# Stepwise edits to a helical minibinder for a Desulfovibrionaceae tautomerase family protein

The starting design is a 63-residue minibinder that lays two helices against a tautomerase family protein from Desulfovibrionaceae. Interfaces are model-generated, and all binding effects are predicted from them rather than measured.

Target sequence: MPQVRINMIKGRSRAEKLAVSGVVRQAMASALGVPESGTNHRFVEFQREDWILPEGASERFVLIEATLFAGRSSQAKGDFYAAVTAGLTALGVPESDVLIVLIEGPRENWGLRGGQRADLIDMGYRVGV

Starting binder sequence: HRRGRFSKEERERIKEIFQEIMKIILRLADESEDEETYRIFMLILRILASIYIIIDKLLKYDD

Predicted complex (target, then binder):
Amino acid sequence: MPQVRINMIKGRSRAEKLAVSGVVRQAMASALGVPESGTNHRFVEFQREDWILPEGASERFVLIEATLFAGRSSQAKGDFYAAVTAGLTALGVPESDVLIVLIEGPRENWGLRGGQRADLIDMGYRVGV
Amino acid sequence: HRRGRFSKEERERIKEIFQEIMKIILRLADESEDEETYRIFMLILRILASIYIIIDKLLKYDD
């Protein structure tokens, strides 16, 4: 059940934002084994002046922050970064404008499905990819 | 061992072609006045992105 914040500068259309979310959803499924039905994405949009961007970045900068269960291999994470970057490039985002951060934790750090600890319930998918 | 390779310039051209097509489809989705047309264009975008992700992976590993 990854939670994803998609951070960007204001100005993209609804279709553009949904296309970005779709790229992340597909990459989560293919590289990290997350079912597409488990998508939990939200957009955080900034005025240009409210975000001091890294050197070399443009107003098309996108920061993908995903919080997820620990246990994926370094290879799976690399495949995820590559897939997201490629998909965003196809949407017109330069590679230098894509930053992806994974924040991992043990399952007991999630309270869900009625206040239950995630380590005590069957989530319906495996993390060890 | 690999026999055919795409040059860096050819890889860039493929990327630019996908970017231009997807830019047009995005505009058509934004200009759609009904849900069915919008959903069709968003589906096309998803397919194109998926294809490009596969191509990009293959093109980079051919070096």

Toward one end of the site, binder L26, Y38 and M42 gather around target A15, and binder D30 hydrogen-bonds to target S13. In the middle, binder R46 and S50 meet target Q26, with R46 also near the like-charged target R25. At the other end, binder K15, Q19, M22, Y52, I53 and D56 cover the target helix spanning A83 to L91, and binder K60 forms a salt bridge with target E95.

Edits always refer to the binder. Each variant is made from, and compared with, the best design so far, called the working design.

## 1. Q19N/M22F

Q19N/M22F is computed to be strongly unfavorable. In the first helix, binder Q19 hydrogen-bonds to the backbone of target T89 and rests against A90, while binder M22 contacts target A90 and L91. Asparagine shortens the amide's reach, and phenylalanine replaces a flexible chain with a rigid ring. Either could spoil the fit, but the variant has no reliable placement to inspect. The starting design is retained.

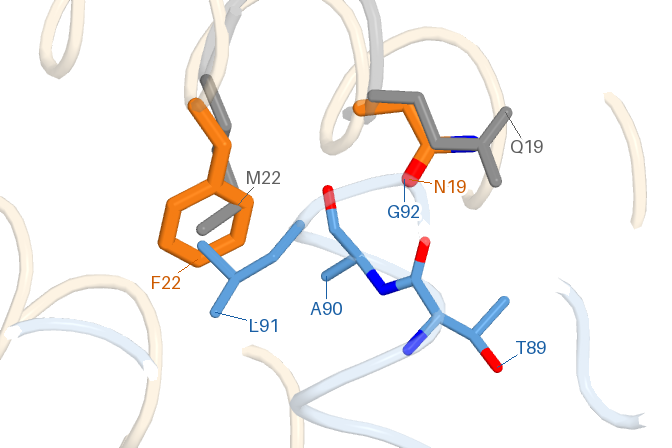
Q19N/M22F beside target T89, A90, L91 and G92, with old side chains in gray, new ones in orange and target residues in blue. These views use one predicted model apiece and draw its polar contacts as dashes; the text goes by what most predictions agree on, which may be fewer bonds.

## 2. Y38F/I53L

The second-helix pair Y38F/I53L is computed to be favorable. Binder F38 keeps the tyrosine's contacts with target A15 and L18 and adds R14, while binder L53 retains A86 but gives up A83 and G87. Binder D30 gains contact with target A15, including a backbone hydrogen bond, as K15, Q19 and M22 lose some packing around target T89 to L91. Removing the hydroxyl may let the ring settle better on a largely nonpolar patch, although neither edit is tested alone. Both enter the working design.

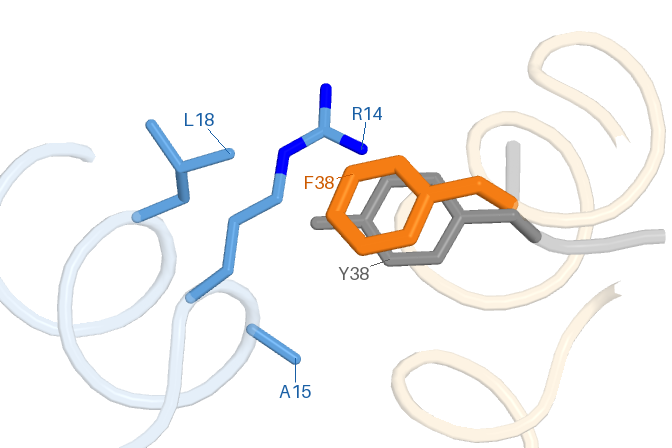
Y38F with target R14, A15 and L18.

## 3. D30F/L53A

For D30F/L53A, the effect is computed to be strongly unfavorable, and the binder cannot be placed with confidence. Binder D30 hydrogen-bonds to target S13 and the backbone of A15, which a phenylalanine side chain cannot do. Alanine at binder position 53 also removes most of the side chain that covers target A86. The variant may thus weaken both ends of the site, and it is discarded.

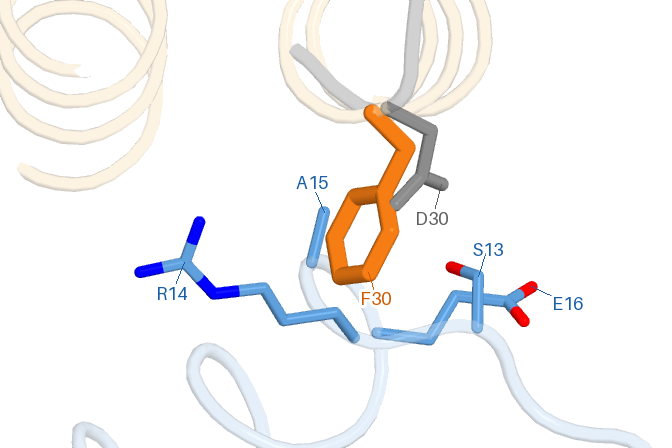
D30F near target S13, R14, A15 and E16, with the variant laid onto the earlier design's pose.

## 4. R27E/Y61A

R27E/Y61A is computed to be essentially neutral. Neither binder position, one in each helix, touches the target consistently before or after editing, which probably explains why a charge reversal and the loss of a ring are tolerated. Binder L45 picks up target L91 without evident benefit. The working design is unchanged.

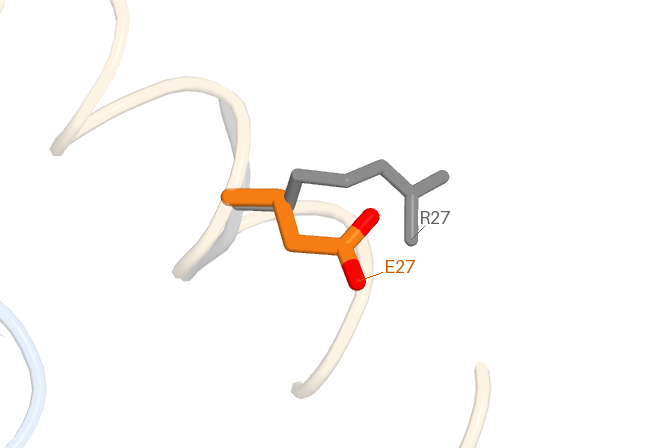
R27E, with no target residue close enough to be drawn.

## 5. A29D/R46V/L53E

Combining A29D/R46V/L53E is computed to be very unfavorable, with no dependable arrangement of the complex. In the working design, binder R46 lies against target Q26 and forms a salt bridge with target E36, for which valine has neither the length nor the charge. The other edits put carboxylates where binder A29 grazes target A15 and binder L53 meets A86. Burying charge against these alanines would probably be costly. None of the edits is kept.

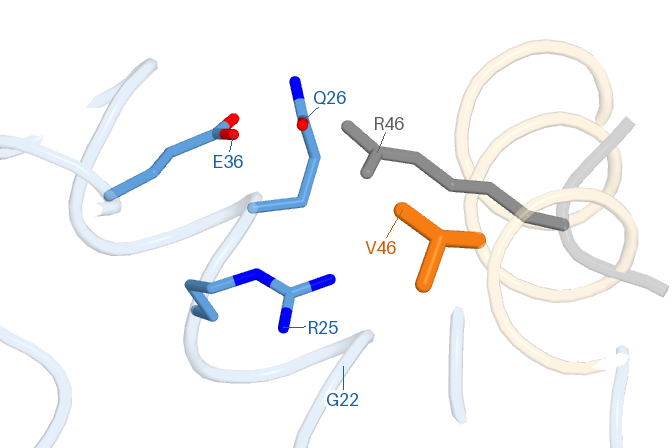
R46V among target G22, R25, Q26 and E36.

## 6. L26F/A29S/Y52H

L26F/A29S/Y52H is computed to be highly unfavorable. Binder L26 sits against target A15 and E16, with A29 close by, so a ring and an added hydroxyl may crowd this corner. In the second helix, histidine offers target A90 a smaller, more polar ring than binder Y52 does. The modelled position is too uncertain to distinguish these explanations, and the variant is dropped.

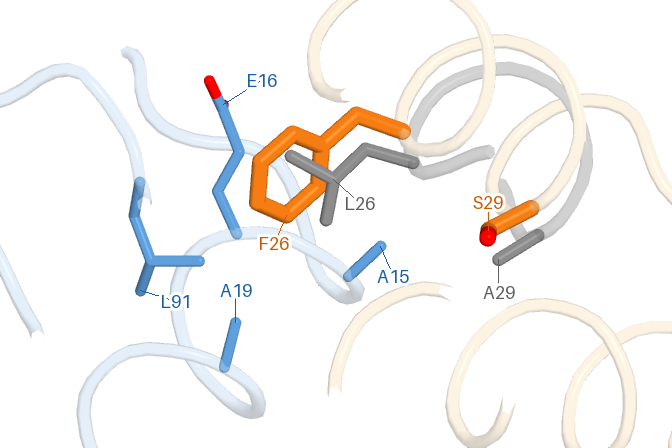
L26F/A29S with target A15, E16, A19 and L91.

## 7. M22L/A29T/F38E

The outcome of M22L/A29T/F38E is computed to be strongly unfavorable, and no trustworthy pose emerges. Binder F38 spreads across target R14, A15 and L18. Glutamate could in principle pair with the arginine, but it gives up the nonpolar face covering the other two. The variant also introduces branched side chains at binder position 22, beside target A90, and position 29, beside A15, so the cause is unresolved. The working design stands.

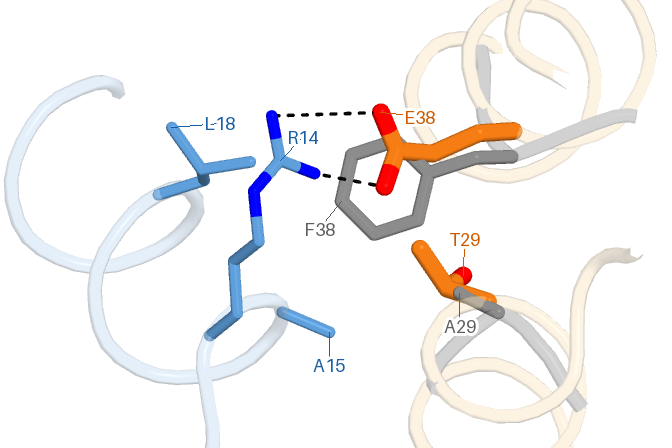
F38E/A29T next to target R14, A15 and L18.

## 8. A29K/Y52F

A29K/Y52F is computed to be markedly unfavorable, leaving the binder's placement uncertain. Phenylalanine preserves the ring that binder Y52 presents to target A90 and removes only its hydroxyl. Lysine is the larger chemical change, putting a long, charged chain where binder A29 only brushes target A15. Crowding there is plausible, though a role for the hydroxyl cannot be excluded. Neither edit is adopted.

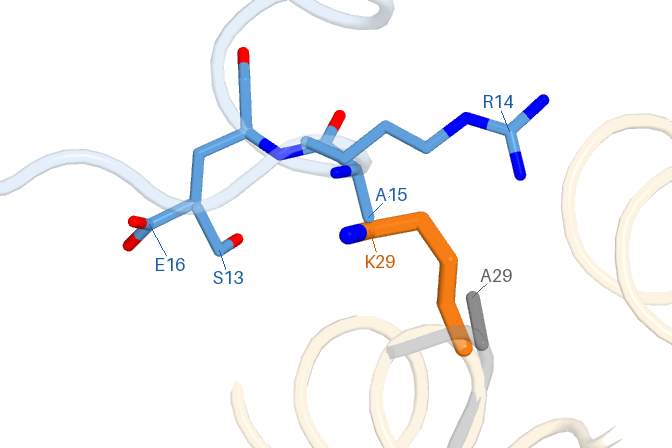
A29K near target S13, R14, A15 and E16, with the variant superimposed on the earlier design's pose.

## 9. Q19S/A29F/R46Y

With Q19S/A29F/R46Y, the change is computed to be strongly unfavorable, and the model settles on no reliable interface. Serine is probably too short to reproduce the bond from binder Q19 to the backbone of target T89, and tyrosine cannot replace the salt bridge from binder R46 to target E36. Phenylalanine is a further enlargement of binder A29, consistent with limited room beside target A15, though never tested alone. The variant is set aside.

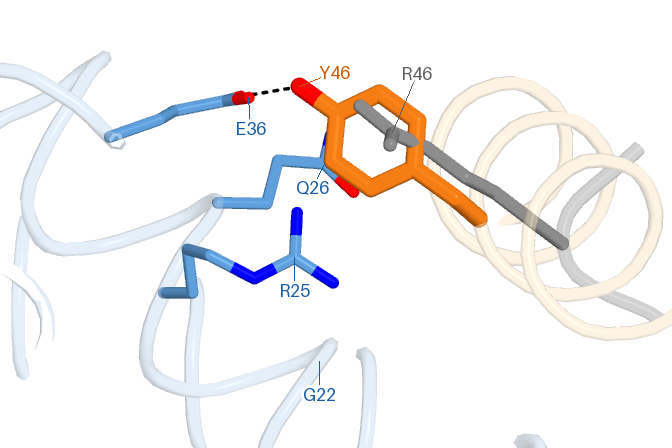
R46Y with target G22, R25, Q26 and E36.

## 10. F38Y/R46K/L53A

F38Y/R46K/L53A is computed to be very unfavorable and yields no convincing pose. Binder position 38, beside target R14, A15 and L18, merely returns to the tyrosine that the starting design accommodates, so the other edits may matter more. Lysine keeps the charge of binder R46 but lacks the reach and broad guanidinium group that may suit target Q26 and E36. Alanine again strips the cover from target A86. The working design is retained.

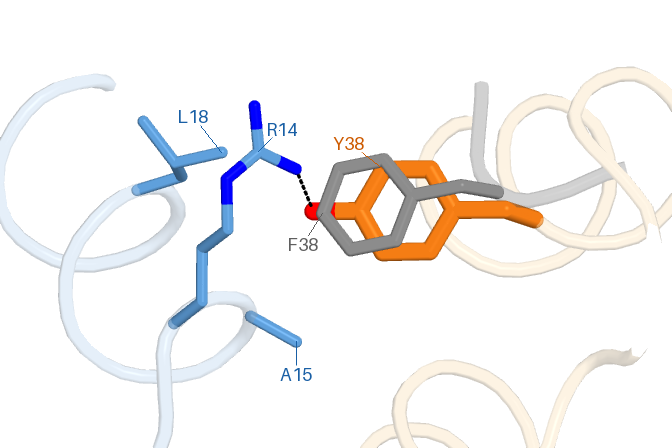
F38Y against target R14, A15 and L18.

## 11. D30Q/R46A

The pair D30Q/R46A is computed to be strongly unfavorable. Binder Q30 still hydrogen-bonds to target S13 but loses the aspartate's packing and backbone bond at A15. Binder A46 makes a backbone hydrogen bond to target Q26 and escapes the like charge of R25, but forfeits the salt bridge with E36. Added contacts from binder Q19 to target A90 and binder S50 to target Q26 do not compensate. The original polar interactions appear to be worth more than their replacements, and both edits are rejected.

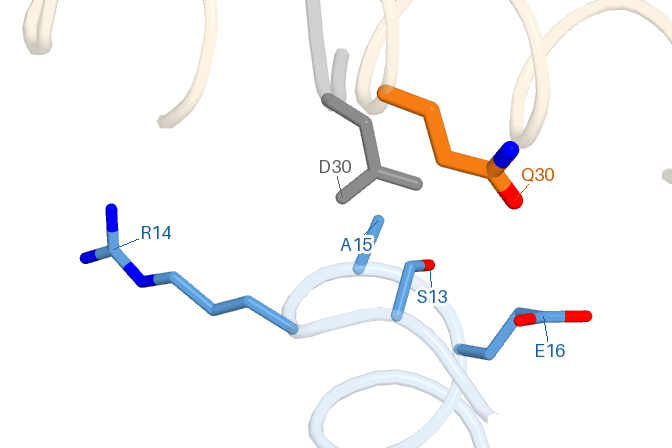
D30Q beside target S13, R14, A15 and E16.

## 12. G4S/L45I/A49I

G4S/L45I/A49I is computed to be favorable. In the second helix, binder A49 has no persistent target contact, whereas I49 reaches target V23 and Q26, suggesting that it fills vacant space with nonpolar bulk. Binder I45 touches target A19 more lightly than the leucine, and position 4 stays off the interface. Elsewhere, binder K15 gains target T89 and binder Q19 gains A90 and G92, while R46 loses its packing against target Q26. A49I is the likeliest contributor but is not isolated. All three edits are carried forward.

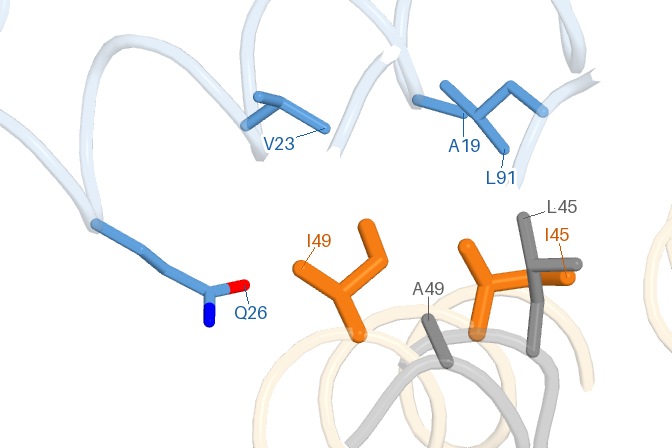
A49I/L45I with target A19, V23, Q26 and L91.

## 13. K15R/Q19F

In the first helix, K15R/Q19F is computed to make little difference. Binder R15 loses the lysine's contact with target T89, and binder F19 covers A90 and G92 without the glutamine's backbone hydrogen bond to T89. That bond therefore seems dispensable in this setting. Binder F18 gains target A90, while target Q26 exchanges contacts with binder I49 and S50 for contacts with R46, and binder Y52 leaves target A86. Gains and losses may roughly cancel, and the edits are not kept.

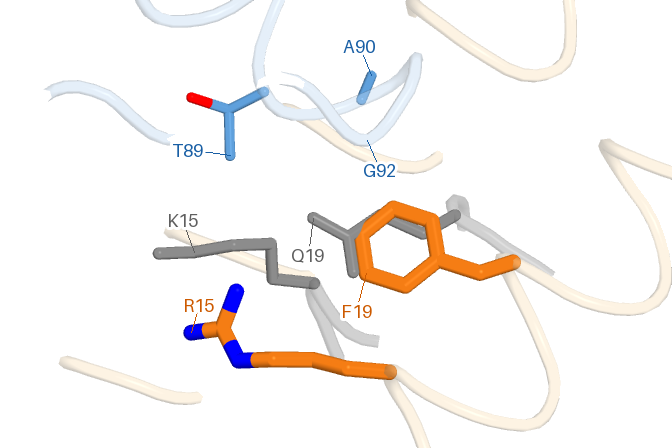
Q19F/K15R near target T89, A90 and G92.

## 14. F18V/D56I

The effect of F18V/D56I is computed to be about neutral. Binder F18 only skims target A90, and valine loses that touch. At binder position 56, a marginal contact with target A86 becomes a marginal one with T89. Binder I49 adds target A90 and L91 and binder R46 regains Q26, while binder K15 and Q19 lose packing. Both edited positions appear too peripheral to matter much, and the working design stays as it is.

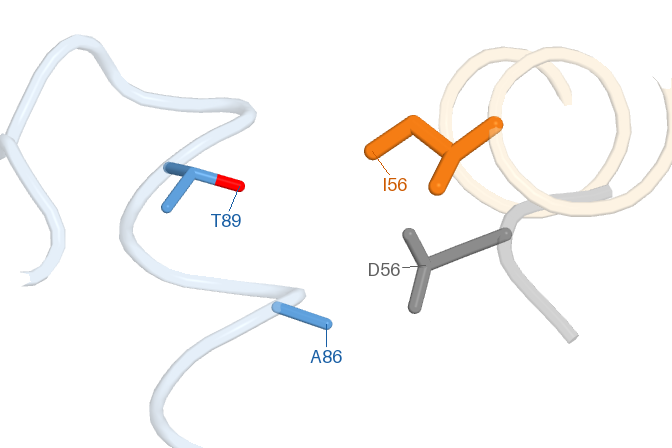
D56I beside target A86 and T89.

## 15. R11A/M22I

R11A/M22I is computed to be favorable. Binder position 11 lies off the interface with either residue. At position 22, the methionine's contact with target L91 gives way to an isoleucine contact with A90. Binder I49 now reaches target A90 and L91 in place of Q26, and binder Y52 hydrogen-bonds to target T89, while binder K15 releases T89 and Q19 releases G92. The compact isoleucine may let the neighboring side chains close around target A90, although an indirect effect of R11A is possible. Both edits join the working design.

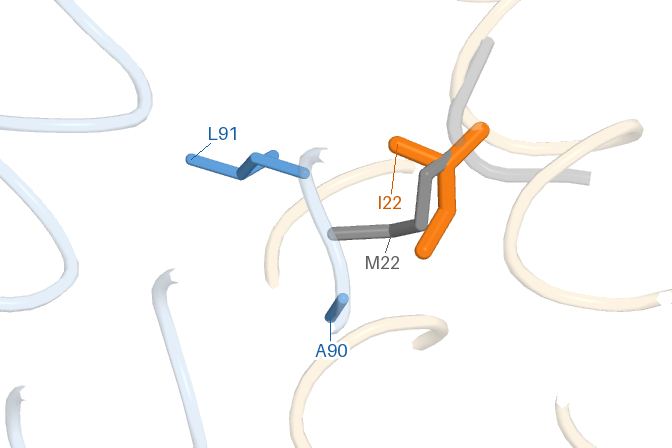
M22I with target A90 and L91.

## 16. R2K/I25A

No appreciable change is computed for R2K/I25A. Both positions belong to the binder's first helix, and neither holds a lasting contact with the target in either form. Their lack of involvement probably explains the tolerance, and the edits are not adopted.

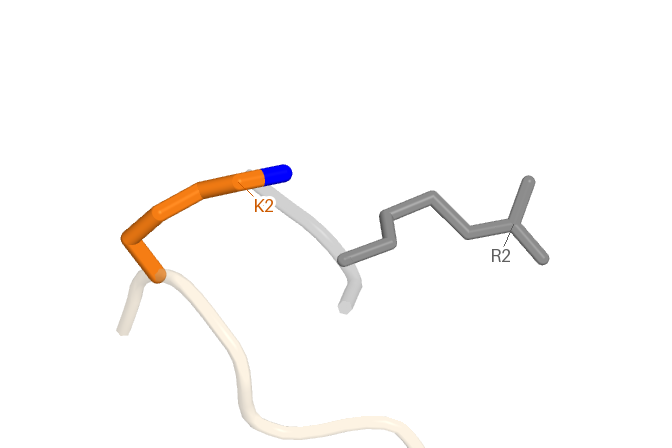
R2K, with the old binder laid onto the new pose and no target residue near enough to be drawn.

## 17. L26I/D56S/D62H

L26I/D56S/D62H is computed to be roughly neutral. Binder I26 preserves the leucine's contacts with target A15 and E16, as might be expected of an aliphatic residue of equal size. Serine removes only the faint contact of binder D56 with target A86, and binder position 62 remains clear of the target. The working design is unchanged.

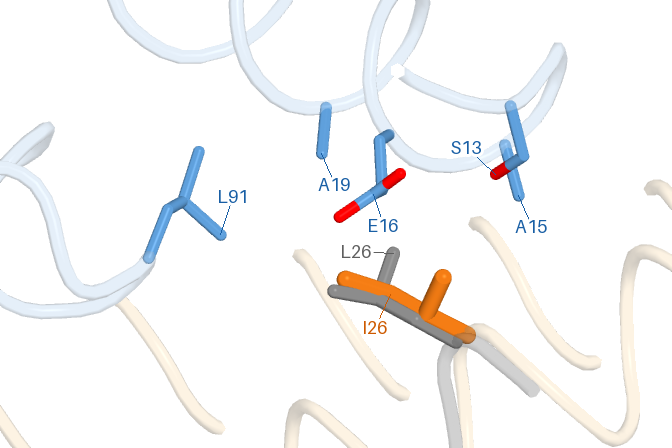
L26I among target S13, A15, E16, A19 and L91.

## 18. L26D/F38W

Making L26D/F38W is computed to be strongly unfavorable, and the binder no longer has a well-defined position. Aspartate replaces the nonpolar surface of binder L26 with a negative charge next to target A15 and the acidic E16. Tryptophan may be too large for the space that binder F38 occupies against target R14, A15 and L18. Either could disrupt this patch, and the variant is discarded.

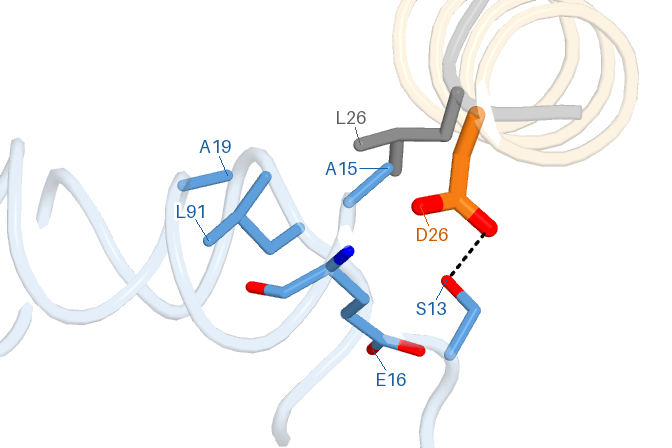
L26D with target S13, A15, E16, A19 and L91.

## 19. L26I/I40E

L26I/I40E is computed to be effectively neutral. Binder I26 here retains target E16 but not A15, while binder L53 adds target G87. Binder position 40, in the second helix, does not engage the target as either isoleucine or glutamate. Isoleucine again appears to be an adequate substitute at position 26, and the working design is retained.

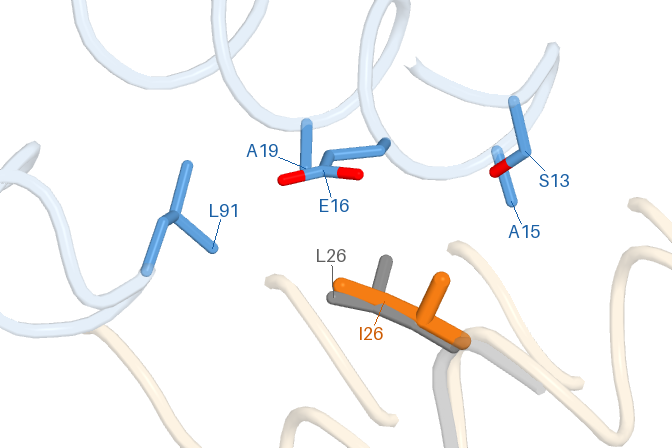
L26I near target S13, A15, E16, A19 and L91.

## Final design and target preferences

The best design is variant 15, which carries G4S/R11A/M22I/Y38F/L45I/A49I/I53L. It is computed to be far more favorable than the starting design, and its predicted interface is confident.

Final binder sequence: HRRSRFSKEEAERIKEIFQEIIKIILRLADESEDEETFRIFMLIIRILISIYLIIDKLLKYDD

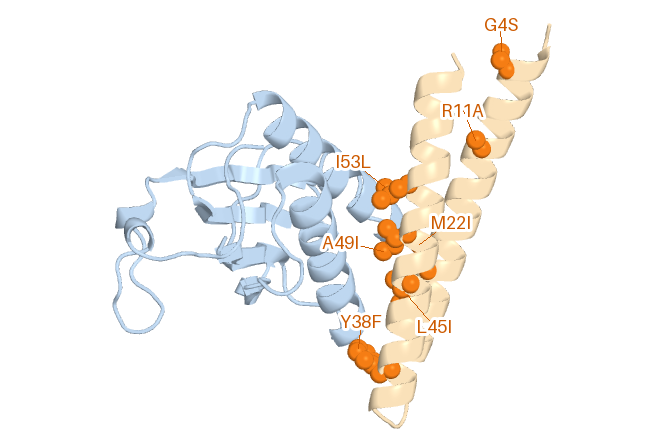
The whole final complex, with the target in pale blue, the binder in pale orange and side chains that differ from the start as orange spheres.

The predictions favor nonpolar cover over two alanine-rich patches, although edits are always combined and single-position preferences remain inferences. Around target A15, L18 and A19, the favored binder residues are leucine or isoleucine at 26, phenylalanine at 38 and the unedited methionine at 42. On the second patch, they are isoleucine at 22 against target A90, isoleucine at 49 against V23, A90 and L91, and leucine at 53 against A86. Tyrosine at binder position 52 adds both packing and a hydrogen bond at target T89.

Polar contacts complete the modelled interface. Binder D30 bonds to target S13 and the backbone of A15, binder E35 pairs with target R14, and binder R46 pairs with target E36 despite the nearby R25. Binder Q19 bonds to the backbone of target T89, though phenylalanine is tolerated there.

The predictions argue against enlarging binder A29, replacing D30, R46 or Y52, shortening Q19, trimming L53 to alanine, or placing acidic residues at 26, 38 or 53. Variants with phenylalanine at 22 or 26, leucine at 22 or tryptophan at 38 also fare poorly, suggesting that this target rewards closely fitted nonpolar shapes more than bulk alone.